Q: The target is a bacterial lipoyl-binding domain-containing protein.

Target sequence: MKNIRNFNIRTDLWYETGDGFWLDVHGNTARIGMSPLVQETTGSFVAINLNKEATPLARGESFGSLEAEKHVGHLKAPVSGKIVTVNPKVLENPRLINTDPYGKGWLVEIEMNRFEEEKQNLLKGEVEVTAWFESEIAKYEDKGWIAES

Starting nanobody: EVQLVESGGGVVQPGGSLRLSCAASGFTYPINVMYWYRQAAGIERELIASILSSGSAKYVDSVKGRFTISRDNSENTMYLQMNSLRAEDTGLYYCAALSDDPSSRYPDFTRKYWGQGTLVTVSS

Structure prediction before any mutation:
């Protein structure tokens, strides 16, 4: 866990930069959640809908929807595979995504089937991830989405 | 169309120097982050350096003090000055870039783009 401009960021995870997902990869399985930075533009999450276990997914395909106070959007799969676990706690309490994004706020686990091909689309490693978060935070400060510019 | 084109690779003796370039074209928005990666034969591609649009740079330990990353935002070009080259620096060098759509309020518009690579061979 690294503090980057007041955000506590896990720089030891894989990241999908298009939608701001973190991926905790163990073998061919990835646990998927949303990075802390995404919620600065969306507000508190109020409802979530997730596709069921055993659903096959192609990268970029919707695996659910997330409703926040200011936004509704599709959750696009960061990797191809099959959903093997859905987090029942976030279905009951979507605010866990806001309050515990790396812990209890995870969304699904995917058994990946194209990770060796698709990992080039992700960021991994302290230098890669830190540079991305620093750039994103600076961008959000410039746009006035984050206070203390 | 968006392109990243690396150049400047070649054959050099140990202790020598090379300067790589990565020319970016077709980007509608400022490039947020640029990276250099390298890939030796039989090894996974590894990050070696990053640079923000501000000029702030970071390096992995194996190249610190020997390599310098820089960028010219007016020309949309990134450079890697490689000094004190060693045999283990041999590999295919790739640039990558992150760029987004600043008209969006969502972070999901940051995209990663790759170049084709340029070969660096360090041999006597």

A: Every gain, loss and unchanged result here, like every structure, is computed rather than measured.

Q: Numbering each chain sequentially, what does the nanobody substitution D108G do? This CDR3 aspartate has no stable contact with the target.

A: The variant is predicted to bind more tightly and becomes the baseline. The G108 backbone hydrogen-bonds to target K139, while binder R105 gains contact with target G73, and binder Y106 with target D19 and M34. Glycine's flexibility may let the loop settle closer.

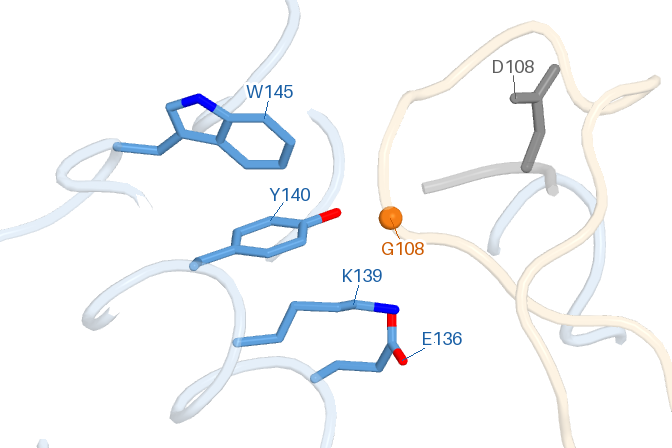
D108G near target K139 and Y140, with the old binder overlaid on the new pose, the old residue gray, the new orange and the target's blue. In every panel, a dashed line is a polar contact in that particular model; only those that persist from model to model count as bonds in the text.

Q: What about L52Y+K58Y in CDR2? L52 rests on target A131, while K58 touches target V127 and forms a salt bridge with E134.

A: There is a large predicted loss, and no reliable pose emerges. The rings may crowd this target helix, but neither can be blamed individually.

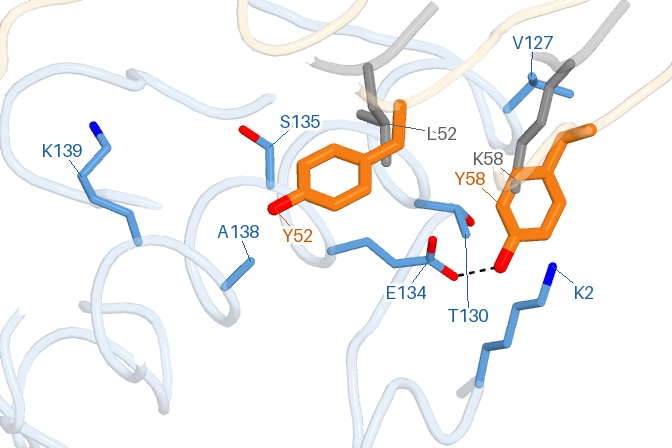
L52Y+K58Y with target V127, T130, E134 and S135.

Q: In CDR3, P107 lies against target W145, and its backbone hydrogen-bonds to target Y140. How does P107T fare?

A: It underperforms the baseline in silico. Threonine only grazes target T41, Y140 and W145, and binder R105 and Y106 lose some packing. Proline probably fits this nonpolar spot better and helps position its neighbours.

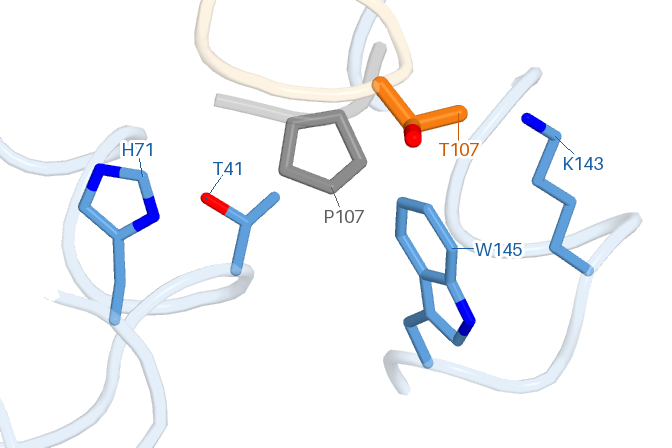
P107T with target T41, H71 and W145.

Q: And K58L+R105T? K58 contacts target V127 and E134; R105, in CDR3, lies against target G73 and H74 and hydrogen-bonds to the H74 backbone.

A: This variant is predicted to bind much more tightly, and both substitutions join D108G in the baseline. L58 sits against target V127 and T130. T105 touches target G73, bonds through its backbone to target D19 and H71, and offers its hydroxyl to D19. Leucine plausibly suits the nonpolar patch while threonine secures the loop, though their contributions cannot be separated.

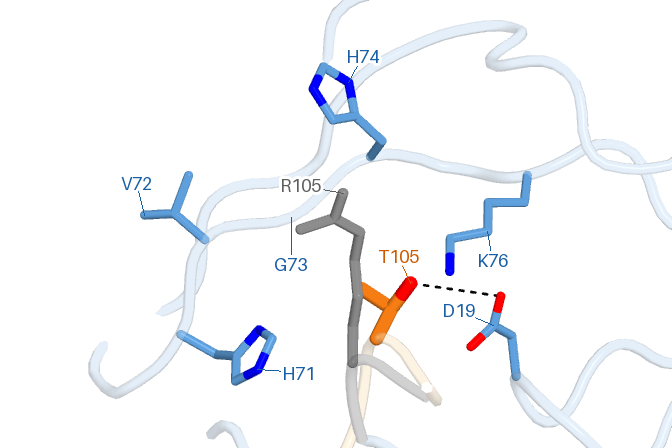
R105T with target D19, H71, G73 and H74.

Q: What happens with Y29S+Y106R? Y29 in CDR1 has no lasting target contact, whereas Y106 in CDR3 touches target D19, M34, V38, T42 and H71.

A: Predicted binding is about the same, so the baseline stays. R106 keeps target D19 and H71 and forms a salt bridge with D19, while binder T105 loses its bonds to that aspartate. The charge pairing may offset the lost contacts.

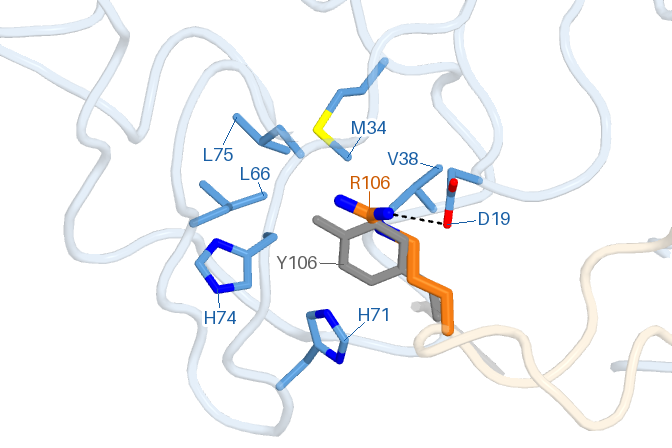
Y106R with target D19, M34, V38 and H71.

Q: How about N32T+Y35F in CDR1? N32 skims target S135, E136 and K139. Y35 lies against target L123 and E128 and hydrogen-bonds to the E128 backbone.

A: The modelled interaction gets weaker. T32 remains peripheral, and F35 keeps the packing but lacks the hydroxyl for the hydrogen bond. That missing bond is a likely cause, although N32T may contribute.

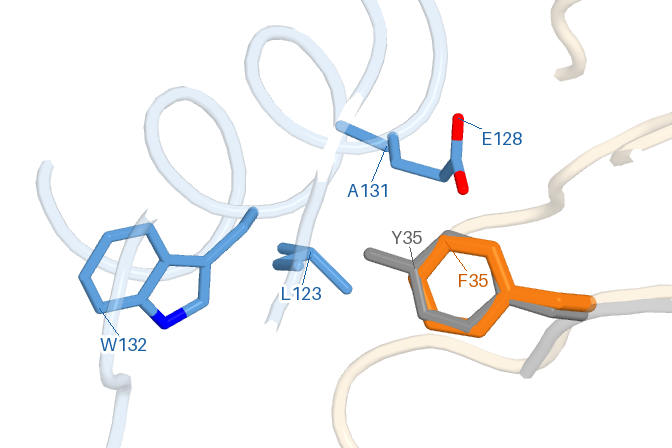
Y35F with target L123, E128, A131 and W132.

Q: What if N32, with its light contact along that target helix, is changed alone, as N32F?

A: The variant is predicted to bind much more weakly. F32 leans on target K139, but binder P107 loses its contact with target T41 and its bond to Y140. Despite new hydrogen bonds from binder S104 and T105, the ring may disturb how CDR3 sits.

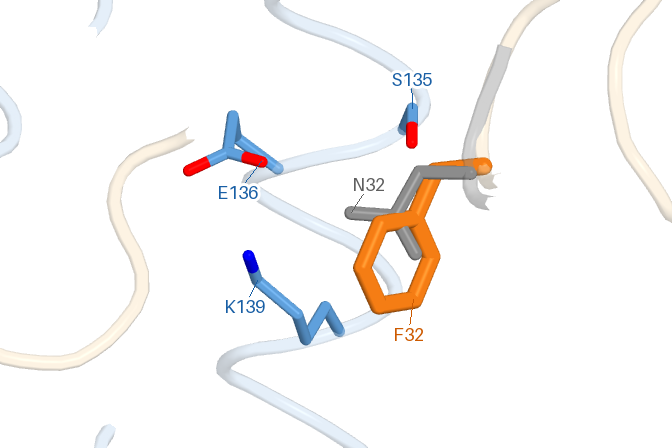
N32F with target S135, E136 and K139.

Q: What does T110L+K112I do in CDR3? T110 hydrogen-bonds to target T17, G18 and W132. K112 bonds to the backbone of target L122, touches L123 and forms a salt bridge with E128.

A: It underperforms by a wide margin in silico, with no dependable pose to inspect. Neither replacement side chain can make hydrogen bonds or salt bridges, which probably matters at one or both sites.

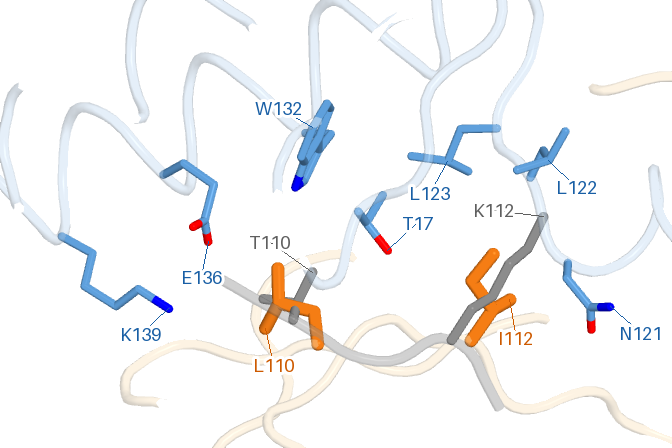
T110L+K112I with target T17, L122, L123 and W132.

Q: And V33I+Y59W? V33 in CDR1 rests on target A131, and Y59 in CDR2 just brushes target V127.

A: The result is a predicted loss. I33 reaches target W132 and S135 as well as A131, while W59 stays marginal. Binder T105 and K112 lose packing, so the longer side chain at 33 may nudge the nanobody out of position.

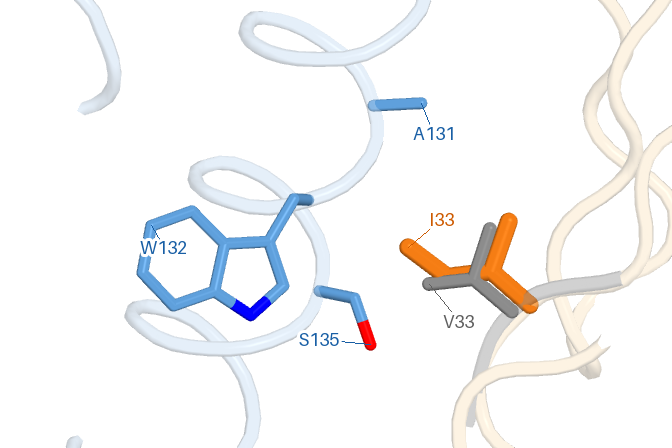
V33I with target A131, W132 and S135.

Q: What comes of L52F+P107Y? L52 touches target A131, and P107 now contacts target T41, Y140 and W145.

A: The modelled interaction gets far weaker, and the nanobody's placement is uncertain. Either ring could be too bulky, but there are no trustworthy contacts to check that against.

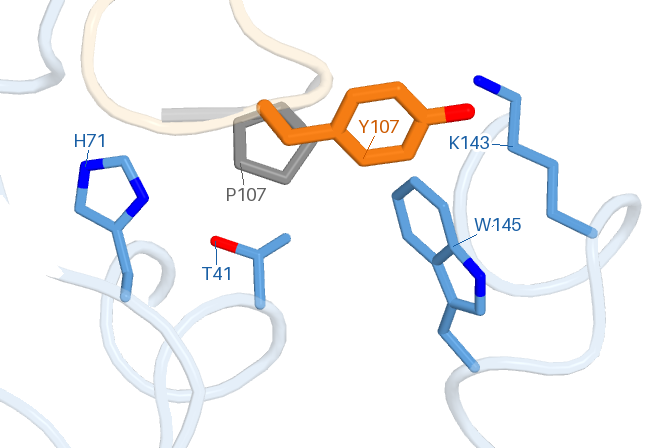
P107Y with target T41, H71 and W145.

Q: How does V33I behave alone, replacing the valine that meets target A131?

A: It gives a large predicted loss. I33 contacts target W132 and S135 instead of A131, suggesting little room for extra bulk against the helix. The contacts do not explain why the loss is smaller alongside Y59W.

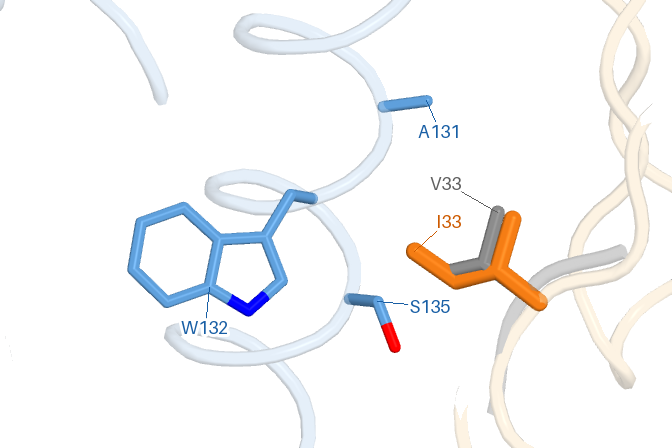
V33I alone, with target A131, W132 and S135.

Q: What about L52F+S103T? L52 sits on target A131, and the backbone of S103 in CDR3 hydrogen-bonds to target K76.

A: This pair is predicted to bind far more weakly. T103 keeps the backbone bond, and F52 touches target E134 as well as A131, so the contacts offer no clear explanation. Every variant with an aromatic residue at 52 fares poorly, which hints at a size limit, but each carries another substitution.

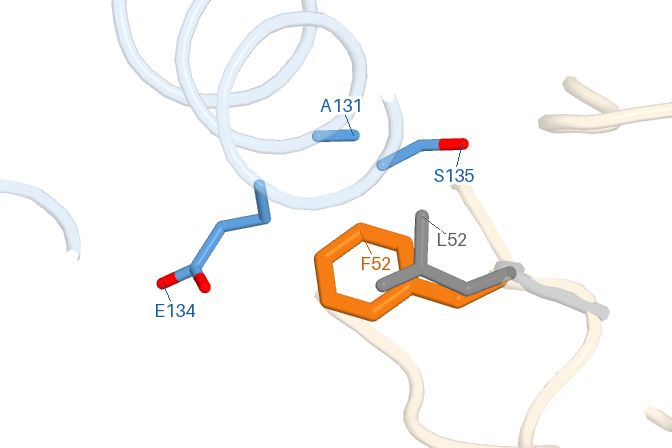
L52F with target A131, E134 and S135.

Q: Binder N32 lightly touches target S135, E136 and K139. What does N32W do?

A: It falls far below the baseline in silico. Like phenylalanine, tryptophan settles against target K139, and binder S104 gains a bond to target D19. With both rings tested alone, the likely lesson is that this position has little room for aromatic bulk.

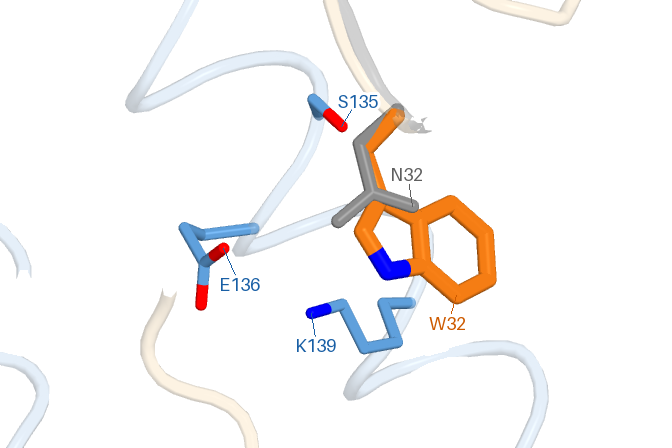
N32W with target S135, E136 and K139.

Q: And T105P? The threonine hydrogen-bonds to target D19 and H71 and touches G73.

A: The variant is predicted to bind more weakly. P105 makes only glancing contact with target D19, H71 and K76, and binder S103 loses its bond to K76. Proline has neither a backbone NH nor a hydroxyl, which probably undoes the local hydrogen bonding.

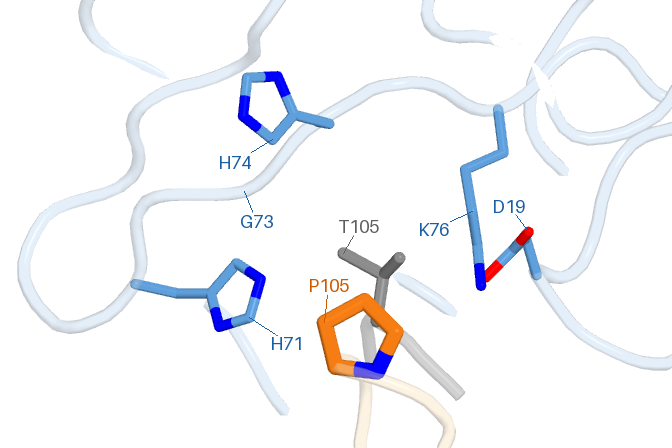
T105P with target D19, H71, G73 and K76.

Q: T105H+P107M replaces that same threonine and the proline that meets target T41, Y140 and W145. What follows?

A: The modelled interaction is essentially unchanged, and the baseline is kept. H105 hydrogen-bonds to target E16 and lies against G18 and D19. M107 touches target D19, V38 and T42, with a backbone bond to D19. The loop seems to find a comparable alternative arrangement.

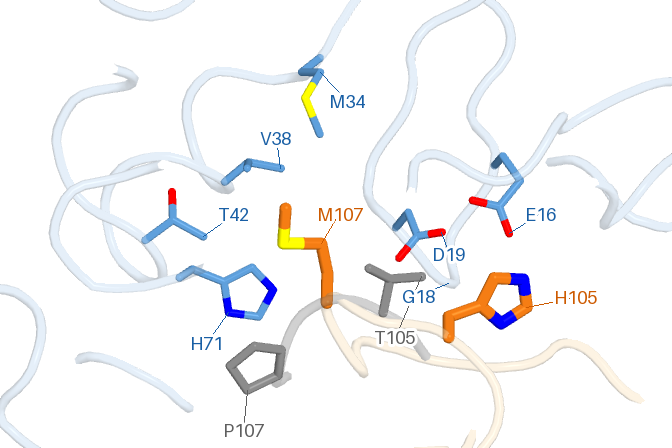
T105H+P107M with target E16, D19, V38 and T42, the old binder overlaid on the new pose.

Q: F109 in CDR3 lies against target T17, G18, D19, G20, V38 and W132. How does F109N compare?

A: It performs about equally in silico and is not carried forward. N109 only skims target T17, G18, E136 and Y140. New hydrogen bonds, from binder Y106 to the target H74 backbone and from binder T110 to target T17, may compensate for the missing ring.

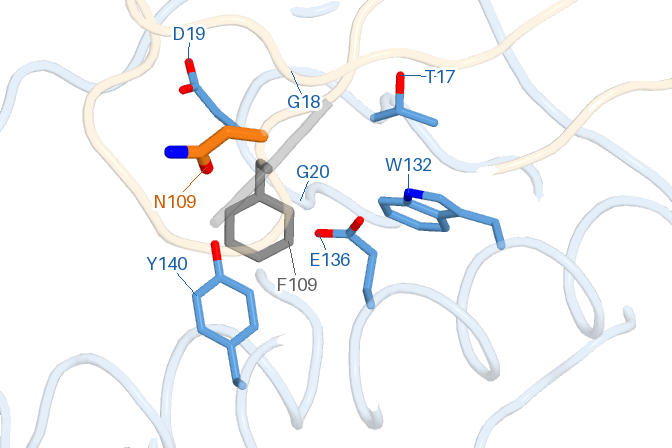
F109N with target T17, G18, W132 and Y140.

Q: What about L98H, where the CDR3 leucine rests against target W132?

A: There is a large predicted loss, with no well-defined pose. A polar histidine is probably a poor replacement for leucine against the tryptophan ring.

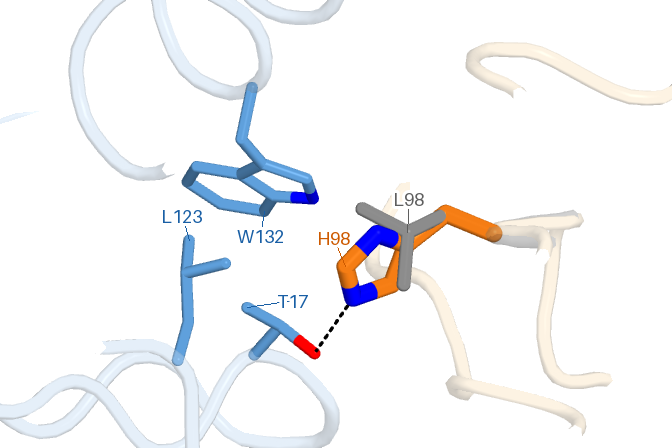
L98H with target T17, L123 and W132.

Q: Which design comes out best overall?

A: D108G+K58L+R105T, which is predicted to bind much more tightly than the start and has a confidently modelled interface.

Its sequence: EVQLVESGGGVVQPGGSLRLSCAASGFTYPINVMYWYRQAAGIERELIASILSSGSALYVDSVKGRFTISRDNSENTMYLQMNSLRAEDTGLYYCAALSDDPSSTYPGFTRKYWGQGTLVTVSS

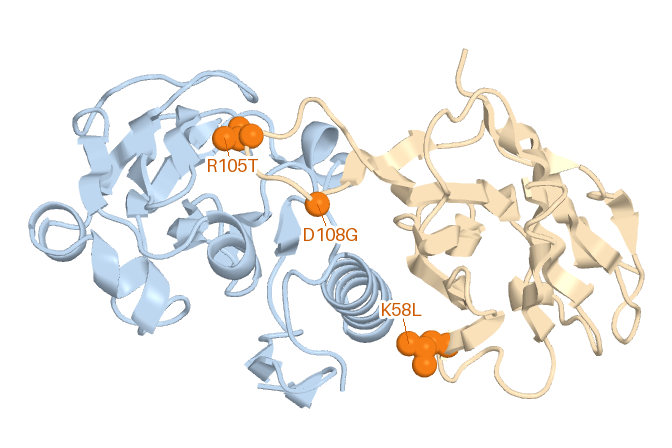
The whole final complex, target pale blue and binder pale orange, with K58L, R105T and D108G marked as orange spheres.

Q: So what does this target want from a binder?

A: Along the target helix carrying V127, A131 and W132, the predictions favor modest aliphatic side chains: binder V33, L52, L58 and L98. Beside them, binder Y35, Y37 and K112 make polar contacts with target E128, although Y37 is never varied and the other two change only in pairs.

In CDR3, they favor a loop that can lay hydrogen bonds across the target: glycine at 108 by target K139, threonine at 105 by target D19 and H71, and threonine at 110 by target T17, G18 and W132. Proline suits binder position 107, with methionine tolerated alongside H105. Binder Y106 and F109 make broad contact, yet variants replacing them hold level, so extensive contact need not make a residue essential.

The predictions argue against aromatic rings at binder position 32, isoleucine at 33, histidine at 98, proline at 105 and threonine at 107. On the less direct evidence of paired substitutions, they also disfavor rings at 52 and removing the polar groups at 35, 110 and 112.